# Mutating a nanobody against a Eubacterium sce7726 family protein

The target, an sce7726 family protein from Eubacterium: MLYDKDIREPLFDFLDDIYLTNRIIEEKQMGCSRADVVMVTPLAIYGIEIKSDADTYARLKRQVRDYDNFYDYNYVVVGTSHAYHIQEHVPDYWGIITVEQKKQ

The starting nanobody, numbered sequentially along its chain: QVQLQESGGGLVQAGGSLRLSCAASGSSIEDYPAGWYRQAPGKQREFVAISKGLISRYAGSVKGRFTISRDNAKNTVYLQMNSLEPEDTAVYYCNVIMGIDQYWGQGTQVTVSA

Structure prediction before any mutation:
């Protein structure tokens, strides 16, 4: 089972290699919601929602609206086993980032 | 300095599957982002998928249908493409990012017939 603590470190390592100049802001207020991660690059501001295995999707529709209003591009981050279902809950233009659970 | 060689493209009917391979030589790609882009005629090259370690990212148009994976022992990255549609027709390019440098393969043609 993937928890938030299992996701952030590998995610930020990945982002540093893709977006060579970036600044990460965690838990950023956006209207009545709070973004899990905001990444600022020279060209754009990215919203990044983390849905750990412990999370429900109950508020995701409202969150998507808030992210779309505040950021240029948005990602959702989920465990690989949840990737099929997340596409029903975010617009097609959102990026999907998956996290594998480490195997023994 | 790394060289990338794609393979596995071809002609397939809609609904079918293909697995693309990108074999790297010269340097290990294990510690670097590696992925796939595609370019249809008359269009700009577009992102498909990329991975590093436990993290993968997919374009919205291929989510749920395509899976990126790696075999680090063979220094190879794969793209499993399922539920193919005619709109997936393109030349598919392998890409590896090593700091400020990006490396590309020559591409492999994928054609999906209705």
């Amino acid at each position: 089972m993937l928890y938030d603590k299992d996701i952030r470190e590998p995610l930020f390592d990945f982002l540093d290699d893709i977006y060579l100049t970036n600044r990460i802001i965690e838990e950023k207020q956006m209207g009545c919601s709070r973004a899990d991660v905001v990444m600022v690059t020279p060209l754009a501001i990215y919203g990044i929602e983390i849905k750990s295995d412990a999370d429900t999707y109950a508020r995701l529709k409202r969150q998507v609206r808030d992210y779309d209003n505040f950021y240029d591009y948005n990602y959702v981050v989920v465990g690989t086993s949840h990737a099929y279902h997340i596409q029903e809950h975010v617009p097609d233009y959102w990026g999907i980032i998956t996290v594998e659970q480490k195997k023994q | 300095q790394v060289q990338l060689q794609e393979s596995g493209g071809g002609l397939v009917q809609a609904g079918g599957s293909l697995r693309l391979s990108c074999a790297a030589s010269g340097s290990s790609i294990e510690d670097y982002p590696a992925g796939w882009y595609r370019q249809a005629p008359g269009k700009q090259r577009e992102f498909v998928a990329i991975s590093k370690g436990l993290i993968s990212r997919y374009a919205g148009s291929v989510k749920g249908r395509f899976t990126i994976s790696r075999d680090n022992a063979k220094n190879t990255v794969y793209l499993q493409m399922n539920s193919l549609e005619p709109e997936d027709t393109a030349v598919y390019y392998c890409n590896v990012i090593m700091g400020i440098d990006q490396y590309w393969g020559q591409g492999t043609q994928v054609t999906v017939s209705a």

Every structure and effect on binding described here comes from computation, not experiment.

## Candidate 1: I100P

The binder's I100, in CDR3, only grazed the target's L20. The predicted consequence of replacing it with proline was essentially preserved binding. Proline grazed L20 too, suggesting that little depended on this contact. The starting design remained the running best.

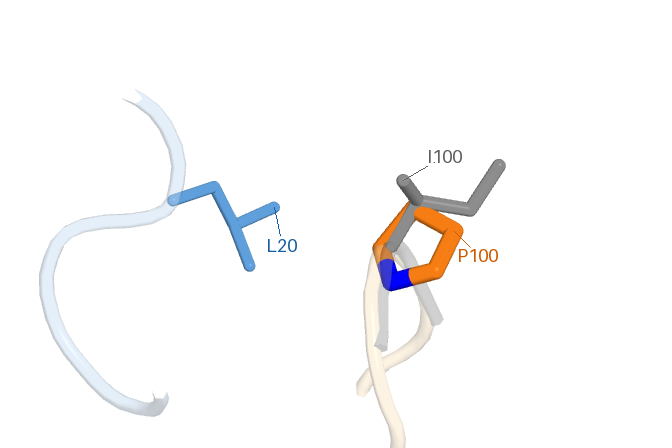
I100P beside target L20, with the old side chain in gray, the new one in orange and the target in blue. Throughout, dashed lines are the polar contacts of just the one model drawn; the text goes by what most predictions agree on, which may be fewer bonds.

## Candidate 2: I50L, I55H and R57W

In CDR2, I50 rested on target F14 and I18, and I55 on P10, L11, F14 and V99. R57 lay against target Y75 and I97, hydrogen-bonding to the tyrosine. The three mutations were modelled as a probably neutral change and were not kept.

The binder shifted: L50 touched target F14, H55 hydrogen-bonded to Q101, and W57 took over I55's former patch. New backbone hydrogen bonds may have offset losses such as binder K52's salt bridge to target D13.

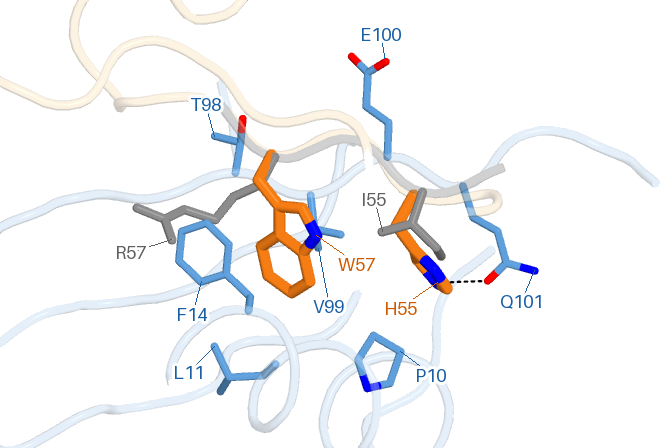
R57W and I55H near target P10, F14, V99 and Q101, with the old binder laid onto the new pose.

## Candidate 3: S51Y, I55F and S56E

The binder's S51 brushed target F14, I55 sat in the hydrophobic patch alongside, and S56 shared a backbone hydrogen bond with target T98. Predicted engagement by this variant waned sharply. No reliable pose emerged, so contacts could not explain the loss, though three larger side chains may have crowded the interface.

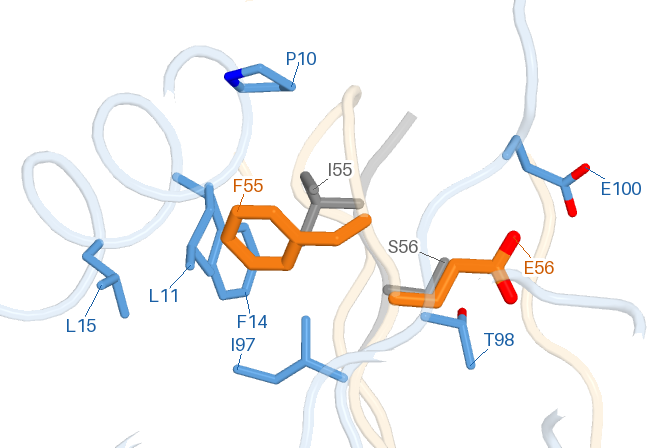
I55F and S56E laid onto the earlier pose, near target P10, F14 and T98.

## Candidate 4: S51G, L54F and S56Y

Between S51 near target F14 and S56 at target T98, the binder's L54 touched E100 and K102 and paired with E100's backbone. Adding these mutations was expected to make binding weaker.

Both backbone bonds survived, F54 reached target P10 and V99, and Y56 hydrogen-bonded to E100. Those additions may not have repaid glycine's extra flexibility or I55's lost contact with target L11.

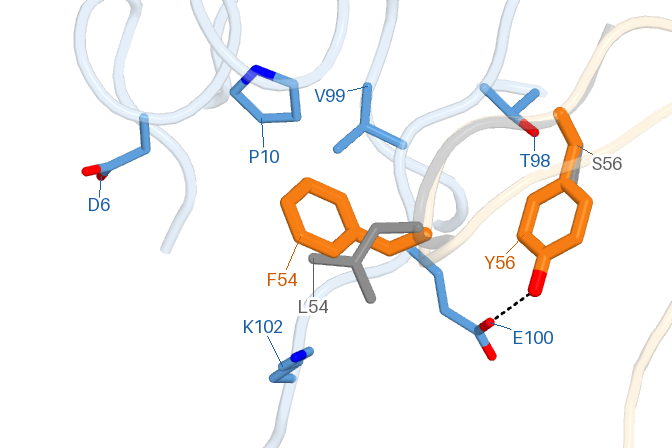
L54F and S56Y beside target P10, T98, V99 and E100.

## Candidate 5: S56D, R57Q and Y58M

The binder's S56 and Y58 paired with the target backbone at T98 and I96, flanking R57 on Y75 and I97. The computed consequence of replacing all three was greatly weakened binding. The variant could not be placed with confidence. Disrupted strand pairing is one possibility, but no single mutation could be blamed.

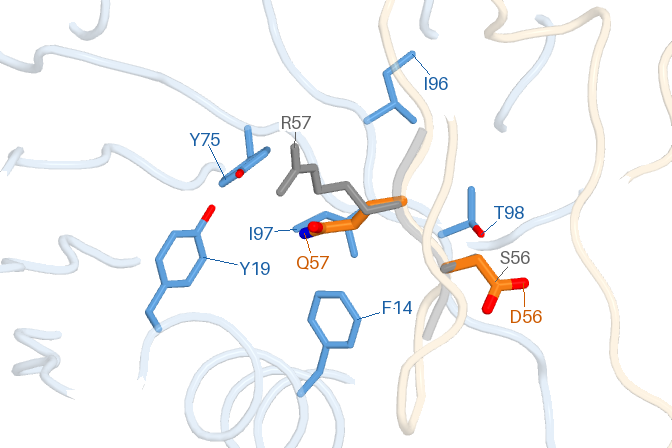
R57Q and S56D laid onto the earlier pose, near target Y75, I97 and T98.

## Candidate 6: I100F

Phenylalanine replaced the binder's I100, which skimmed target L20. The prediction was a probably worse binder. The ring settled more fully against L20, so the contacts did not explain the decline.

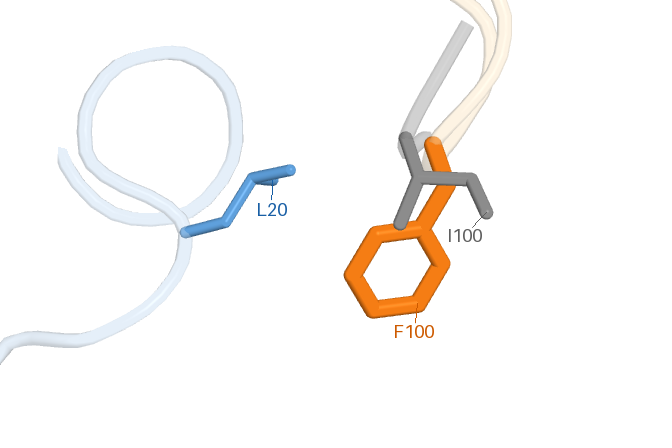
I100F next to target L20.

## Candidate 7: R57W

This mutation replaced the arginine that hydrogen-bonded to target Y75 and leaned on target I97. Modelled engagement intensified, and the variant became the running best.

Tryptophan kept both neighbors and added target F14, L15, I18 and Y19, while the binder's framework residue K63 gained hydrogen bonds to the target backbone at P91 and D92. Covering so much nonpolar surface probably outweighed losing the Y75 hydrogen bond and K52's salt bridge to target D13. In candidate 2, with different companions, the same tryptophan had occupied another patch.

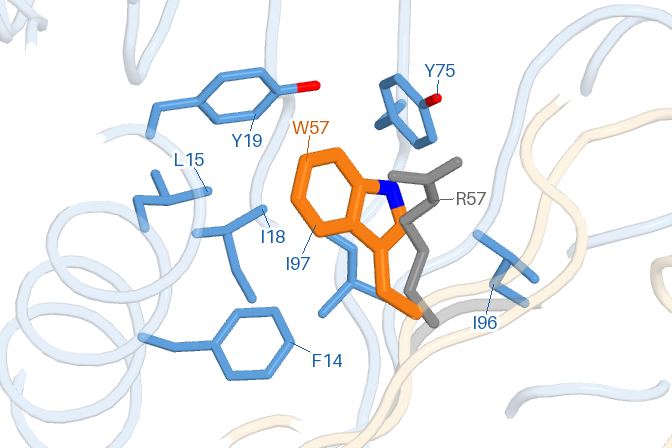
R57W among target F14, L15, I18, Y19, Y75 and I97.

## Candidate 8: S56G

With R57W carried forward, glycine replaced S56, the backbone partner of target T98. Adding S56G was predicted to loosen binding. The pairing persisted, and the glycine backbone made another hydrogen bond to T98. Glycine's flexibility may have made the strand costlier to hold in place.

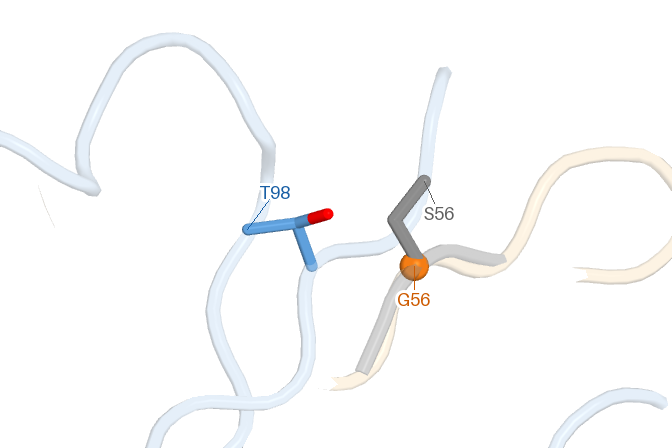
S56G opposite target T98.

## Candidate 9: L54H, I55W and W57Y

The binder's L54 paired with target E100, I55 touched P10 and F14, and W57 covered the patch around Y19 and Y75. Together, the mutations resulted in weaker predicted binding.

The pose was different: H54 paired with target K102, W55 reached L2 and Q101, and Y57 moved to P10, F14 and V99. Leaving the Y19 and Y75 patch plausibly contributed.

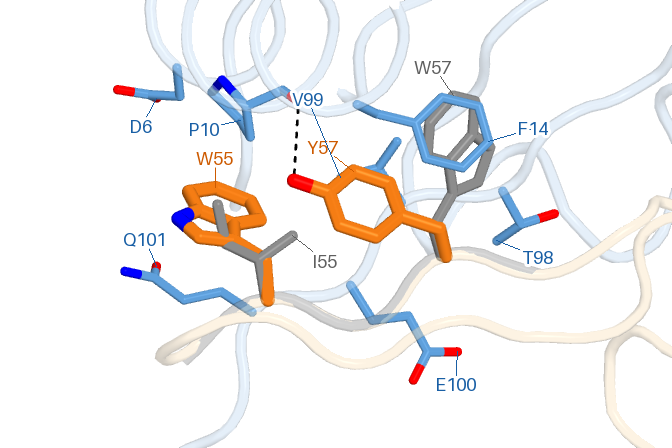
W57Y and I55W near target P10, F14, V99 and Q101, with the old binder laid onto the new pose.

## Candidate 10: I50P, S51T and S56I

The binder's I50 touched target I18, S51 lightly met F14, and S56 paired with T98. The mutated design was modelled as probably a much worse binder. It had no dependable pose to inspect. Proline, which lacks a backbone NH, may have disturbed the nanobody's own strand, but it was not tested alone.

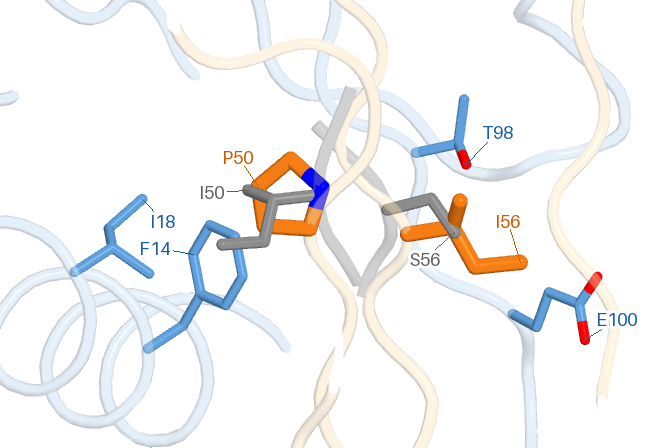
S56I and I50P with target F14, I18, T98 and E100.

## Candidate 11: A59H

The binder's small A59 made only glancing contact with target G95. With histidine there, computed engagement fell steeply.

Histidine only brushed target D92 and W94. Elsewhere, binder I50 lost target I18, W57 lost L15, and Y58 stopped packing against I96. The larger side chain seems to have kept its neighbors from seating closely.

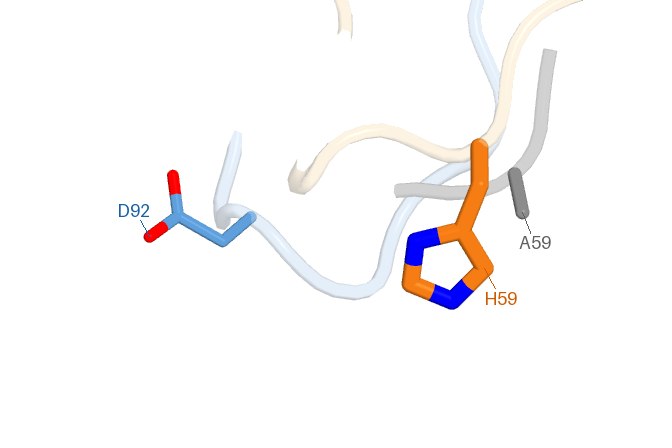
A59H near target D92.

## Candidate 12: I55L, S56A and Y58K

The binder's I55 lay on target P10 and F14, S56 paired with T98, and Y58 both paired with and rested against I96. Adding these mutations was expected to make binding far weaker.

The pairing slid by two residues, putting A56 opposite target E100 and K58 opposite T98. A new salt bridge from K58 to E100 apparently could not compensate for the displaced strand.

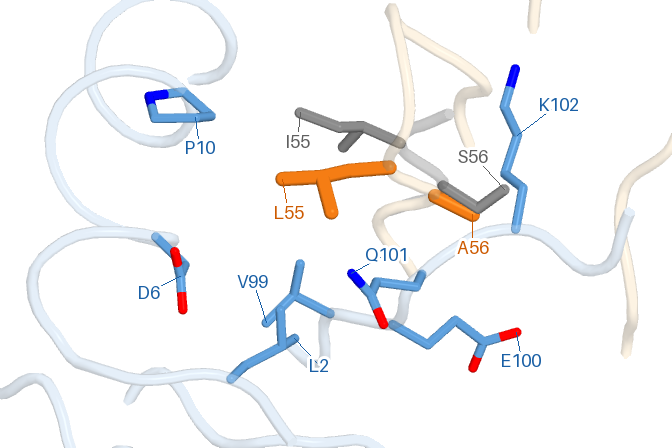
I55L and S56A near target P10, V99, E100 and Q101, with the old binder laid onto the new pose.

## Candidate 13: I55H

Here histidine alone replaced I55, on target P10 and F14. The predicted consequence was severely weakened binding.

H55 left target F14 and hydrogen-bonded to Q101, while binder L54 switched backbone partners from E100 to K102. Isoleucine's hydrophobic fit probably helped keep the strands aligned. Candidate 2 had tolerated histidine, but it also carried I50L and was compared with the starting design.

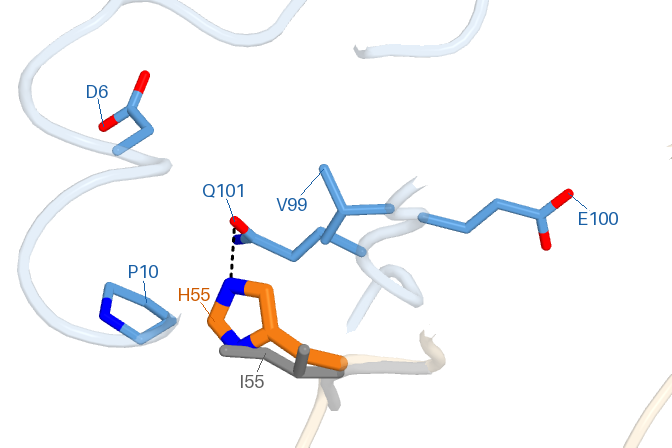
I55H near target P10 and Q101, with the old binder laid onto the new pose.

## Candidate 14: E30K, W57M and Q102E

Neither E30 in CDR1 nor Q102 in CDR3 touched the target consistently, whereas W57 contacted target F14, L15, I18, Y19, Y75 and I97. The prediction was probably a far better binder, and it became the running best.

M57 retained target F14, Y19, Y75 and I97, while K30 and E102 still made no lasting contact. Flexible methionine may have fitted the patch more comfortably, or the altered charges may have acted at a distance. The contacts alone did not explain the gain, and no variant separated the three mutations.

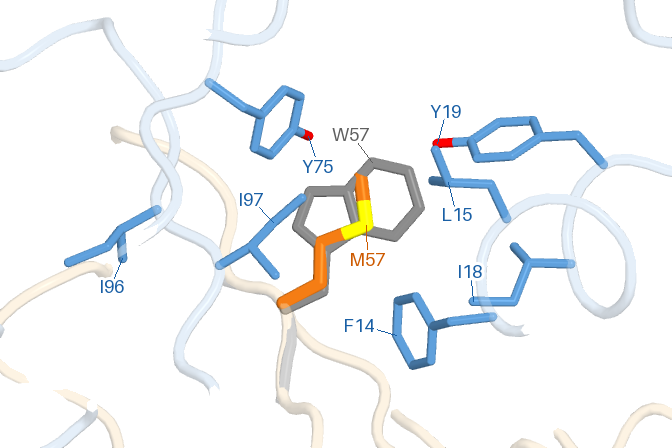
W57M among target F14, L15, I18, Y19, Y75 and I97.

## Candidate 15: S56N

On this new background, asparagine replaced S56, still paired with target T98. Predicted engagement persisted about unchanged, and serine was retained. N56 made the same backbone bond, suggesting that some side chains can be exchanged here if the strand keeps its shape.

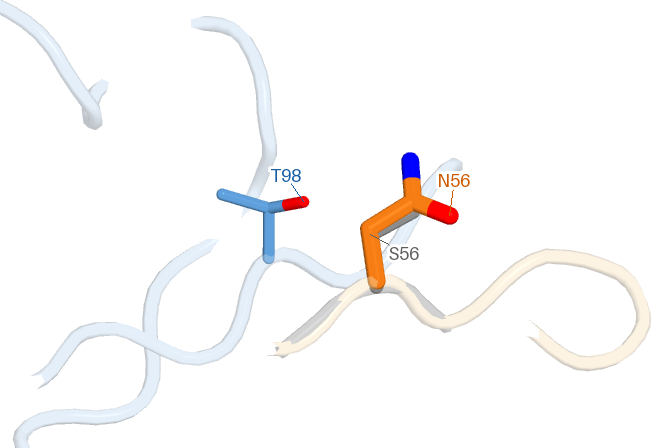
S56N opposite target T98.

## Candidate 16: I55P, S56N and I97L

The binder's I55 touched target P10, F14 and V99, S56 paired with T98, and its CDR3 residue I97 rested on target I18. Adding the three mutations was predicted to make binding much weaker.

No trustworthy pose was found. Since S56N alone had been tolerated, proline distorting the pairing strand is a reasonable suspect, although I97L could also have contributed.

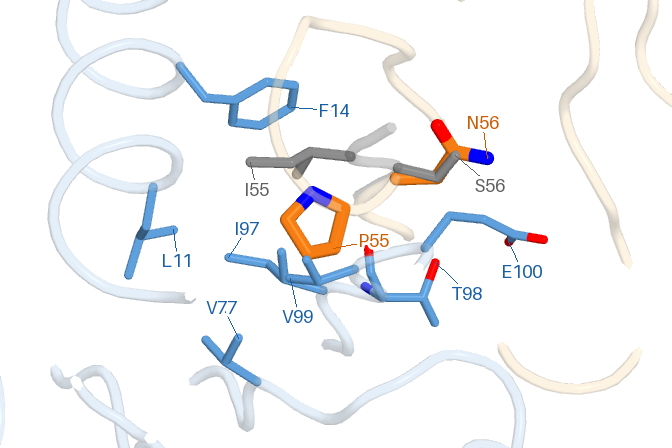
I55P and S56N laid onto the earlier pose, near target F14, T98 and V99.

## The resulting design

The overall best was candidate 14, which differed from the start by E30K, R57M and Q102E and was predicted to bind far better.

Its sequence: QVQLQESGGGLVQAGGSLRLSCAASGSSIKDYPAGWYRQAPGKQREFVAISKGLISMYAGSVKGRFTISRDNAKNTVYLQMNSLEPEDTAVYYCNVIMGIDEYWGQGTQVTVSA

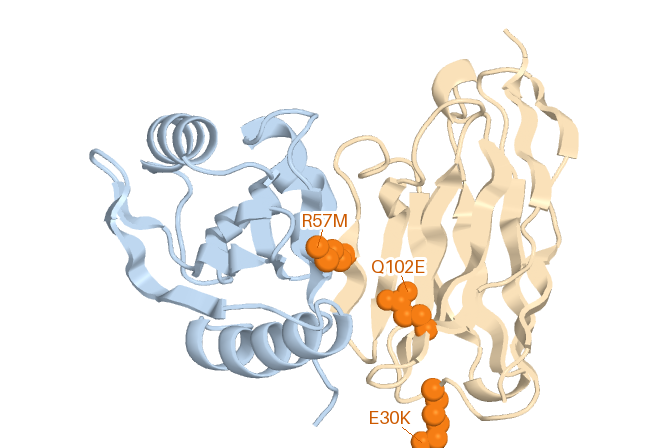
The final complex, with the target in pale blue, the binder in pale orange and the side chains that differ from the start as orange spheres.

## What this target wants from a binder

The predictions favor a CDR2 strand whose positions 54, 56 and 58 pair with the target backbone at E100, T98 and I96. Between them, they favor hydrophobic side chains: isoleucine at 55 against target P10, F14 and V99, and a sizeable nonpolar residue at 57 against F14, Y19, Y75 and I97. Tryptophan helped there on its own, while methionine did better in combination with K30 and E102.

Around that core, the best model placed binder P33, I50 and I97 on target I18, and binder I100 on L20. Two binder lysines supplied polar contacts, K52 with target D17 and K63 with the target backbone at P91, D92 and W94.

The predictions also favor keeping binder position 59 small and 56 as serine or asparagine. They disfavor I55H, S56G, A59H and I100F individually, and warn against combinations that put proline in CDR2 or slide its strand along the target. An extra hydrogen bond or salt bridge was no guarantee of better predicted binding.